The starting design was a 119-residue nanobody that sat with all three CDR loops against the bacterial addiction module toxin RelE, covering part of a sheet and the helices beside it.

Target sequence: MKYKILFHPQAAREVEKLDNRVKLLVFKQIKKLSLTPGLGHELGNKQGFDLSGYRKIYADKKKLRIIYKFADETIFVQIIAVGKRESMEVYKKAAKRRE

Starting nanobody: EVQLVESGGGVVQPGGSLRLSCAASGFSISLLNLYWYRQAAGIERELIASINIFGDPDYVDSVKGRFTISRDNSENTMYLQMNSLRAEDTGLYYCAAEIDLGGRPRSYWGQGTLVTVSS

This is the structural model for those sequences.
Amino acid sequence: MKYKILFHPQAAREVEKLDNRVKLLVFKQIKKLSLTPGLGHELGNKQGFDLSGYRKIYADKKKLRIIYKFADETIFVQIIAVGKRESMEVYKKAAKRRE
Amino acid sequence: EVQLVESGGGVVQPGGSLRLSCAASGFSISLLNLYWYRQAAGIERELIASINIFGDPDYVDSVKGRFTISRDNSENTMYLQMNSLRAEDTGLYYCAAEIDLGGRPRSYWGQGTLVTVSS
């Protein structure tokens, strides 16, 4: 029923840099993913980076974008990147972290 | 890199109490799923308690009501409060954490702290 949440180390560092109020908002959205990981929008090619199989959800009044993926067979949600919605850098970071 | 160091083990009589500590470095424990395992002689290491990133604890039946897992994010340390200890609780106690590395879960383990329950 509940999916286990795992952070990519670099996504964890991005979350650690947030002030405590924003961290709580991010955790609130991530908790939704642990219950219903299909809530986020499916991604594809973003700025030439293939993010097929990845999804996004927003936090902090849509100021932040959380890139993640999940698999039903493992019952894990993997948080891949967290970054400002106004910047496309979060997609580039997520694509580099696929490896 | 995540490093975990257990402490607080020792010799205690049945019915006694101990508090184990698991000090973490290299990663904030608020972003880790954390676990306590124990291993008695000749037995596979068994999961006994966990605490997820949201702070939700879980326990196996044999320790429910006697053991309490907790964490202190400001000290980056997880704890296991063990009450009403029994001889069968004797063993090596390990803390463990999971992190996503290279698209798959990777576990990190401490070296263990020995708990001996004997009269």

Residues are numbered sequentially along each chain, not by an antibody scheme. In CDR1, Leu31 rested against target Phe7, Ala12, Val15, Glu16 and Phe27, while the binder's own Phe27 covered target Pro9 and Ala12. Ile53 and Phe54 of CDR2 shared a mostly hydrophobic patch made of target Ile5, Phe7, Phe27, Ile30 and Lys31. Binder Asn33, Tyr35 and Glu98 gathered around target Lys4. CDR3 lay on the strands, with a main-chain hydrogen bond between its Asp100 and target Phe7.

All structures and outcomes here are computer predictions of binding, not measurements. Each variant was built on the reference, the best design up to that point, and compared with it.

Variant 1 changed leucine 31 to tryptophan and phenylalanine 54 to methionine, and predicted affinity fell sharply. Both original side chains had touched target Phe27, with binder Leu31 also reaching target Ala12 and Val15, and binder Phe54 reaching target Ile30. The variant could not be placed reliably on the target, so there were no new contacts to show which substitution mattered.

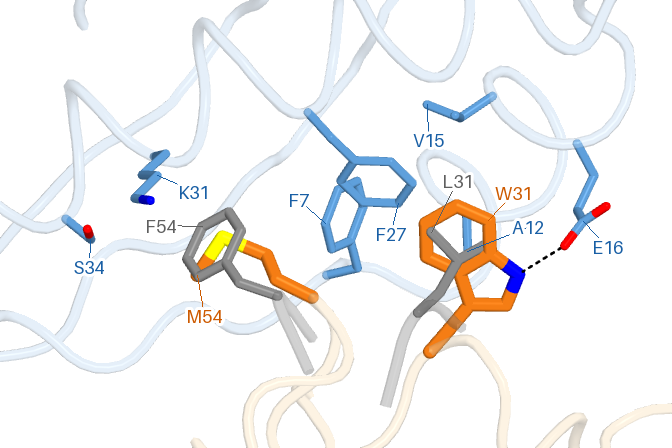
Leucine 31 to tryptophan and phenylalanine 54 to methionine, with old side chains in gray, new ones in orange, and target residues including Phe7, Phe27 and Lys31 in blue. Only one of the repeated predictions is pictured each time, with dashes for its possible hydrogen bonds; the description keeps to bonds found in a majority of the models.

Variant 2, proline 57 to alanine with aspartate 100 to asparagine, was predicted to be neutral and was not kept. Binder position 57 had no lasting contact in either form. Asn100 preserved the hydrogen bonds to target Gln78 and the Phe7 main chain, while its packing shifted from target His8 to Phe7. The negative charge at position 100 therefore seemed dispensable.

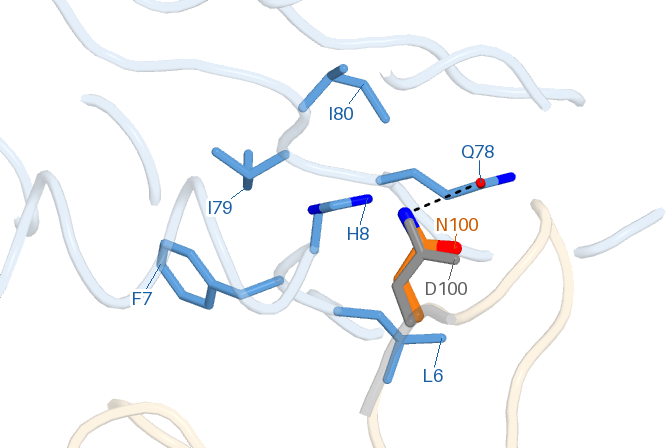
Aspartate 100 to asparagine beside target Leu6, Phe7, His8 and Gln78.

Variant 3 combined isoleucine 53 to tyrosine with isoleucine 99 to tryptophan and was strongly disfavored by the calculation. Ile53 had lain against target Ile5, Phe7 and Phe27, whereas Ile99 only grazed the target. No dependable binding mode emerged with the two larger rings, which left the cause unresolved.

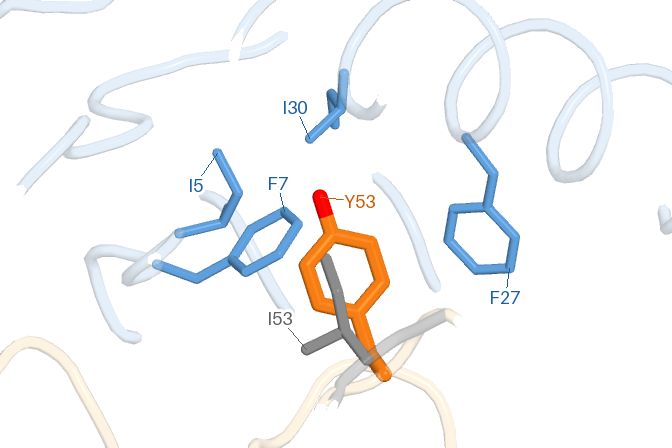
Isoleucine 53 to tyrosine near target Ile5, Phe7, Phe27 and Ile30.

In variant 4, leucine 31 to lysine and isoleucine 53 to phenylalanine were predicted to be severely damaging. The position of the nanobody became uncertain. Putting a charged amine where Leu31 had met target Phe7, Val15 and Phe27 was plausibly costly, even with target Glu16 nearby, but the lysine was not tested alone.

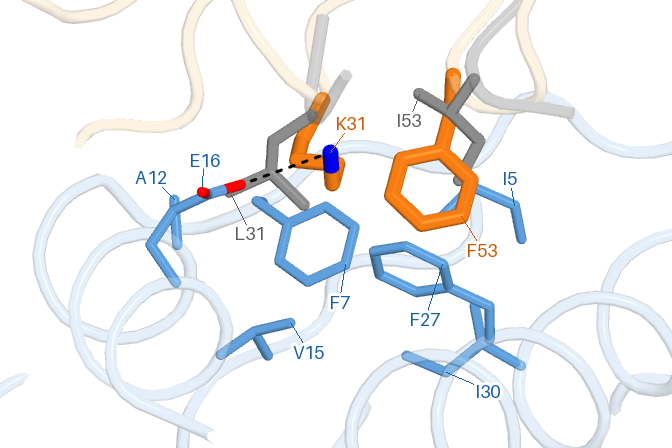
Leucine 31 to lysine and isoleucine 53 to phenylalanine, with target Ile5, Phe7, Val15, Glu16 and Phe27.

Variant 5 took asparagine 33 to glutamate and glycine 103 to tyrosine, and was predicted to destabilize the complex greatly. Asn33 had hydrogen-bonded to the backbone of target Ile5, and the Gly103 backbone to target Gln78. Neither replacement held a contact, so Glu33 found no salt bridge with target Lys4. Binder Phe54, Glu98 and Asp100 also lost packing, suggesting a disturbance across the interface.

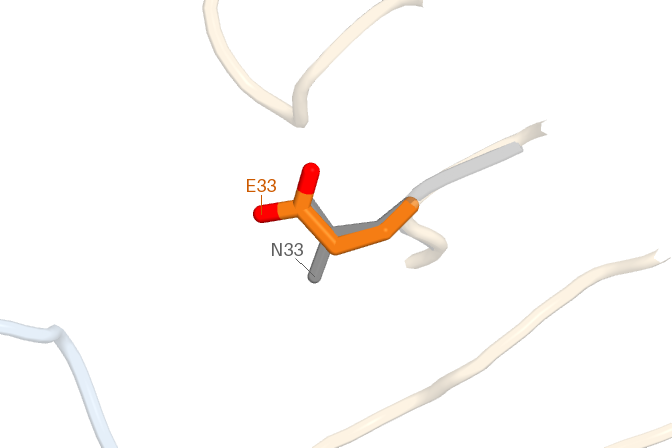
Asparagine 33 to glutamate, with the old binder laid onto the new pose and no target residue close enough to draw.

With phenylalanine 54 to tryptophan and aspartate 100 to arginine, variant 6 showed a large drop in predicted affinity. Trp54 stayed on target Phe27, Ile30 and Lys31 but left Ile5. Arg100 still bonded to target Gln78, yet lost the main-chain bond to target Phe7. The bulkier pair may have pulled the loops away from that strand.

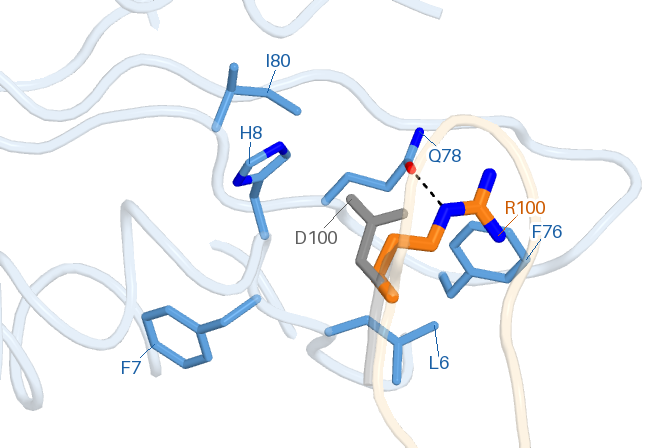
Aspartate 100 to arginine among target Leu6, Phe7, Phe76 and Gln78.

Variant 7 changed aspartate 100 to valine and glycine 103 to aspartate, and predicted affinity rose. Val100 gave up the hydrogen bond to target Gln78 but kept the main-chain bond and packed against target Leu6, Phe7, His8 and Gln78. Asp103 formed a salt bridge with target Lys69, hydrogen-bonded to target Tyr54 and touched target Arg98. In effect, the acid moved to a basic patch while a strand-friendly hydrophobic residue took its old place, and either change could have helped. This variant became the reference.

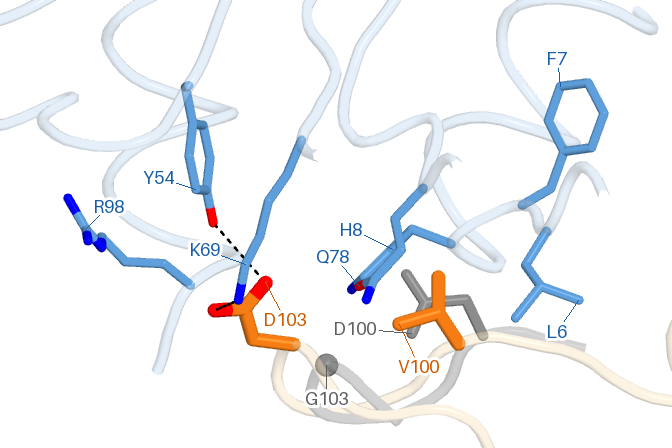
Aspartate 100 to valine and glycine 103 to aspartate, with target Leu6, Phe7, Tyr54, Lys69 and Arg98.

Variant 8, phenylalanine 27 to asparagine with phenylalanine 54 to proline, was predicted to be highly deleterious. Asn27 bonded to the backbone of target Pro9 but no longer covered target Phe7 or Ala12. Pro54 lost the ring's whole footprint around target Phe27, Ile30 and Lys31. That lost hydrophobic cover was a likely cost, and proline may also have distorted CDR2.

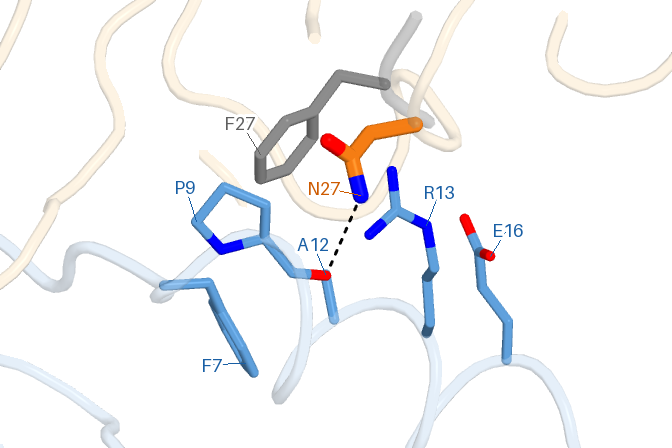
Binder phenylalanine 27 to asparagine near target Phe7, Pro9 and Ala12.

In variant 9, valine 100 to tyrosine and aspartate 103 to glycine left predicted affinity about level, and the reference stood. Gly103 gave up the links to target Tyr54 and Lys69. Tyr100 retained the main-chain bond and extended to target Phe76 and Ile80, so its packing may have offset the missing salt bridge.

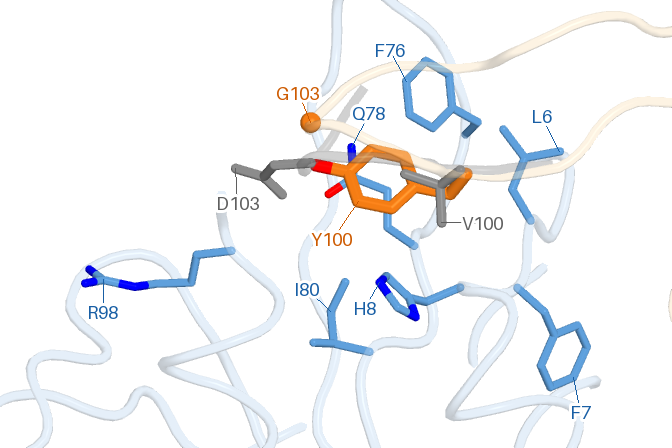
Valine 100 to tyrosine and aspartate 103 to glycine, with target Leu6, Phe76, Ile80 and Arg98.

Variant 10 paired serine 28 to threonine with valine 100 to asparagine, and the calculation disfavored it heavily. Thr28 touched target Glu16 as serine had. Asn100 lost both its packing and its main-chain bond with target Phe7, and binder Leu31 slipped off target Val15. Asparagine had kept that bond in variant 2, so its loss appeared to depend on the surrounding sequence.

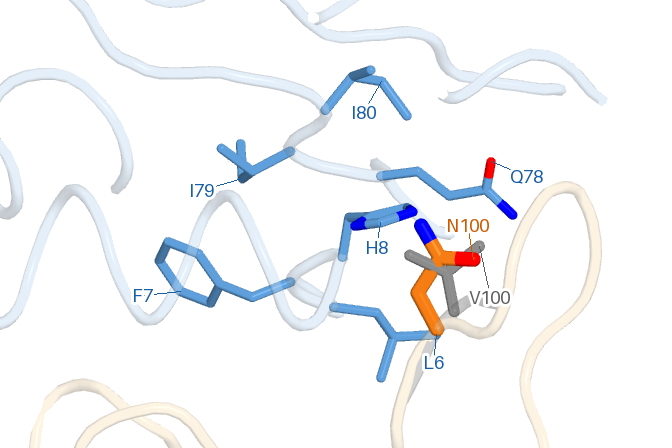
Valine 100 to asparagine beside target Leu6, Phe7, His8 and Gln78.

Asparagine 52 to glutamate and phenylalanine 54 to methionine made up variant 11, for which predicted affinity fell. Glu52 gained a salt bridge to target Lys4, but the one between binder Asp56 and target Lys2 disappeared. Met54 covered less than the ring had, missing target Ile5 and Ser34. The variant seemed to have merely exchanged ion pairs while losing packing.

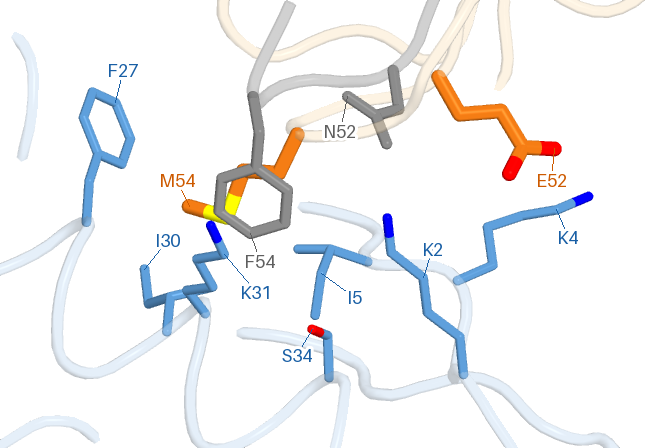
Asparagine 52 to glutamate and phenylalanine 54 to methionine, with target Lys2, Lys4, Ile5 and Phe27.

Variant 12, phenylalanine 54 to leucine with valine 100 to leucine, was predicted to destabilize the complex. Leu100 reproduced the contacts of valine, whereas Leu54 held on to target Lys31 alone. This pointed toward the missing ring, although binder Leu101 also lost target Pro9 and the substitutions were not separated.

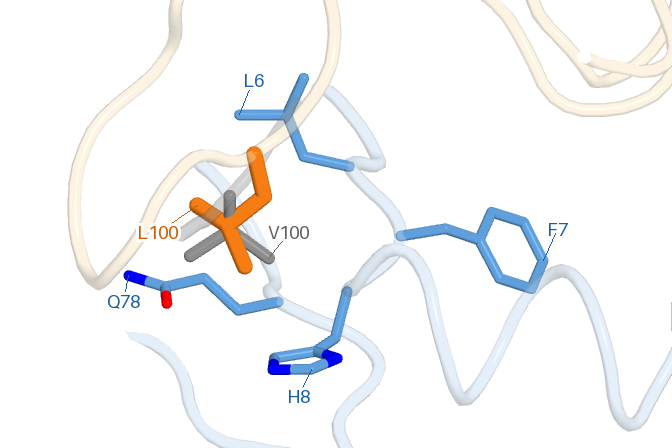
Valine 100 to leucine against target Leu6, Phe7, His8 and Gln78.

Variant 13 took serine 28 to threonine and asparagine 33 to serine, which were predicted to be tolerated without gain and were not carried forward. Thr28 added a hydrogen bond to target Glu16. Ser33 kept the bond to the target Ile5 backbone but stopped touching target Lys4. The tolerance of Thr28 here suggested that Asn100 had been the larger problem in variant 10.

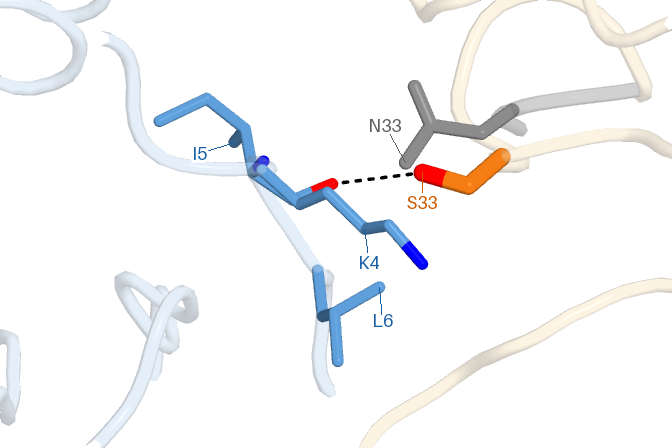
Asparagine 33 to serine alongside target Lys4, Ile5 and Leu6.

In variant 14, valine 100 to asparagine and aspartate 103 to glycine were predicted to be deleterious. Both new residues hydrogen-bonded to target Gln78, and the main-chain bond to target Phe7 survived, but the contacts with target Tyr54, Lys69 and Arg98 were gone. This sequence differed from variant 9 only at position 100, where tyrosine thus fared better than asparagine, probably through broader nonpolar contact.

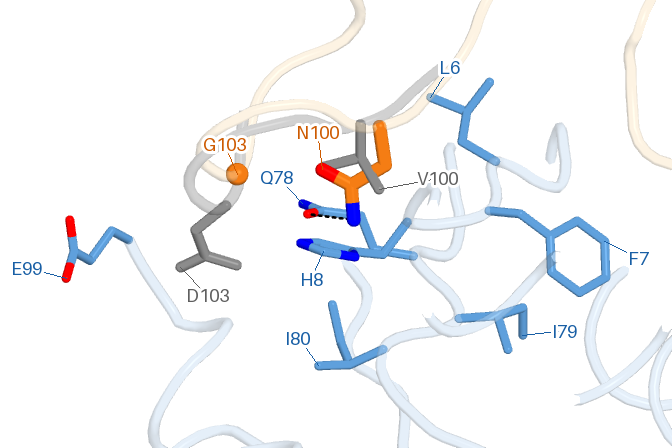
Valine 100 to asparagine and aspartate 103 to glycine, with target Leu6, Phe7, His8 and Gln78.

Variant 15 changed glutamate 98 to proline and isoleucine 99 to threonine, and predicted affinity dropped steeply. Glu98 had formed a salt bridge with target Lys4, and Ile99 had leaned on target Pro9. The calculation found no trustworthy placement for the variant. Proline removed the charge and may have bent the backbone leading into Val100, though a contribution from threonine could not be excluded.

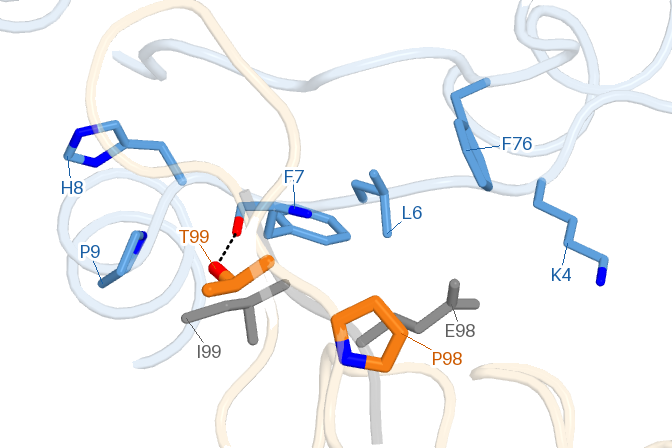
Glutamate 98 to proline and isoleucine 99 to threonine near target Lys4, Leu6 and Pro9.

Leucine 31 to phenylalanine and proline 105 to serine, in variant 16, were predicted to be neutral, leaving the reference unchanged. Phe31 met the same target residues as leucine, so that site had room for a ring. Ser105 only brushed target Leu6, where proline had covered both Leu6 and Phe76. Either both effects were small or they cancelled.

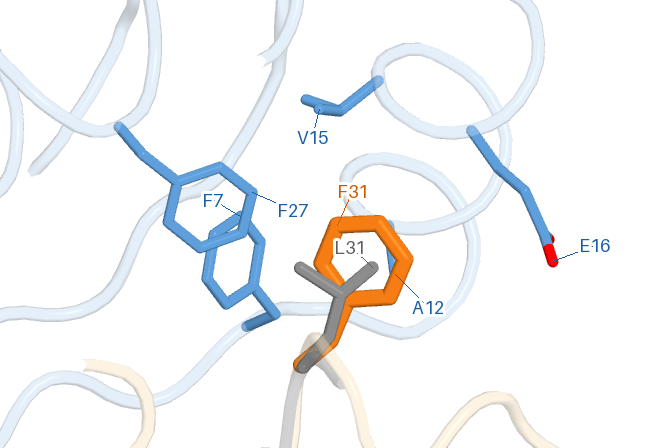
Leucine 31 to phenylalanine among target Phe7, Ala12, Val15, Glu16 and Phe27.

Variant 17 combined asparagine 33 to glutamine with isoleucine 53 to tryptophan and was predicted to stabilize the complex. In the reference, Ile53 had reached only target Ile5, whereas Trp53 spread across target Ile5, Phe7, Phe27, Ile30 and Lys31. Gln33 traded the bond to the target Ile5 backbone for contact with target Leu6, and binder Phe27 came away from the surface. The broad indole seemed well matched to the hydrophobic patch, although its effect was not isolated. Both substitutions entered the reference.

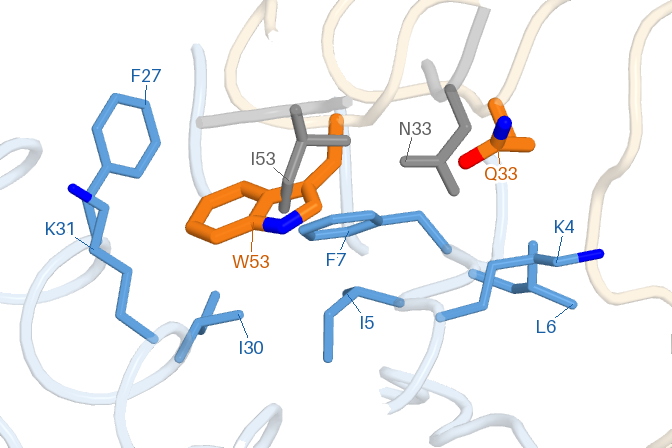
Isoleucine 53 to tryptophan and asparagine 33 to glutamine, with target Lys4, Ile5, Leu6, Phe27 and Ile30.

Variant 18, phenylalanine 27 to leucine with serine 107 to threonine, was favored by the calculation and became the reference. Binder Phe27 had been left without a stable contact, while Leu27 settled on target Pro9. Position 107 made no persistent contact before or after. The smaller side chain at 27 may have fitted this rim better, but an indirect effect of Thr107 remained possible.

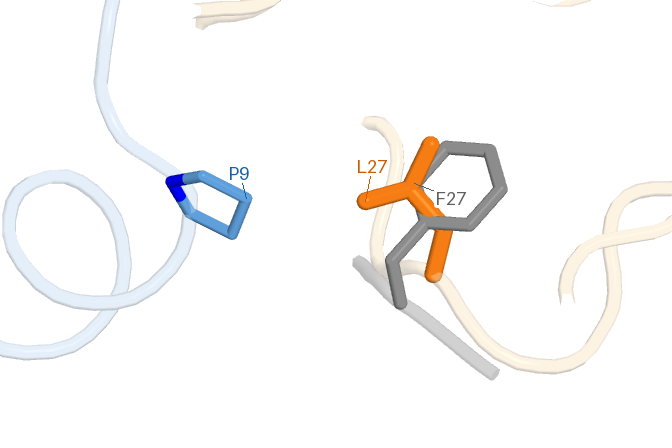
Binder phenylalanine 27 to leucine next to target Pro9.

Variant 19 took leucine 31 to tryptophan and isoleucine 99 to glycine, which were predicted to be damaging and were not kept. Trp31 retained the partners of leucine and hydrogen-bonded to target Glu16, but binder Ser30 lost its own bond to that residue. Gly99 and binder Leu27 both lost contact with target Pro9. Uncovering that proline, or crowding CDR1, may have outweighed new CDR3 contacts with target Phe76 and Gln78.

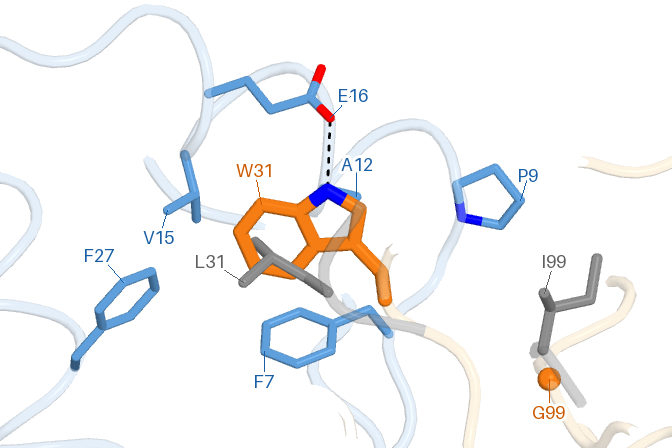
Leucine 31 to tryptophan and isoleucine 99 to glycine, with target Phe7, Pro9, Glu16 and Phe27.

The best design overall was variant 18, with a confidently modelled interface and predicted binding far better than at the start. It carried Val100 and Asp103 from variant 7, Gln33 and Trp53 from variant 17, and its own Leu27 and Thr107.

Final nanobody: EVQLVESGGGVVQPGGSLRLSCAASGLSISLLQLYWYRQAAGIERELIASINWFGDPDYVDSVKGRFTISRDNSENTMYLQMNSLRAEDTGLYYCAAEIVLGDRPRTYWGQGTLVTVSS

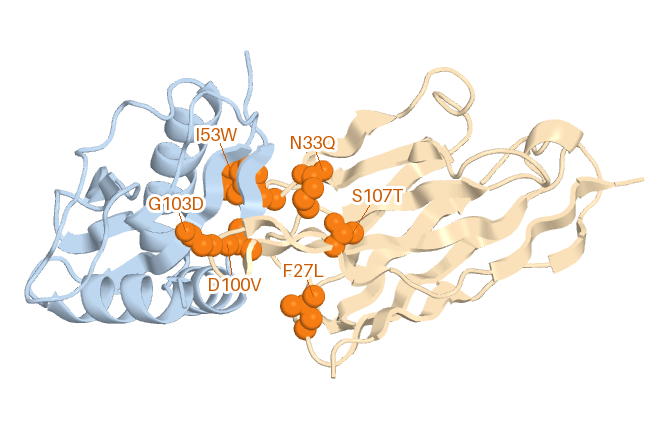
The whole final complex, with the target in pale blue, the binder in pale orange and side chains that differ from the start as orange spheres.

Because substitutions came in pairs, the preferences at single positions were mostly inferred. The predictions favored broad hydrophobic cover over target Ile5, Phe7, Phe27 and Ile30, supplied by leucine or phenylalanine at binder position 31, tryptophan at 53 and phenylalanine at 54. At binder position 100 they favored valine, or another residue able to pack on the sheet while keeping the main-chain bond to target Phe7. Aliphatic side chains at binder 27, 99 and 101 enclosed target Pro9. Around this core, the favored design set acids against basic residues: binder Asp56 against target Lys2, binder Glu98 against target Lys4, and binder Asp103 against target Lys69 and Arg98.

The predictions disfavored every variant that replaced binder Phe54 or Ile99, as well as those with lysine or tryptophan at 31, glutamate at 33, proline at 98, arginine at 100, or asparagine in place of Val100. Extra bulk or an extra salt bridge was not enough in itself. Such additions were favored when the hydrophobic core and the main-chain bond to target Phe7 stayed in place.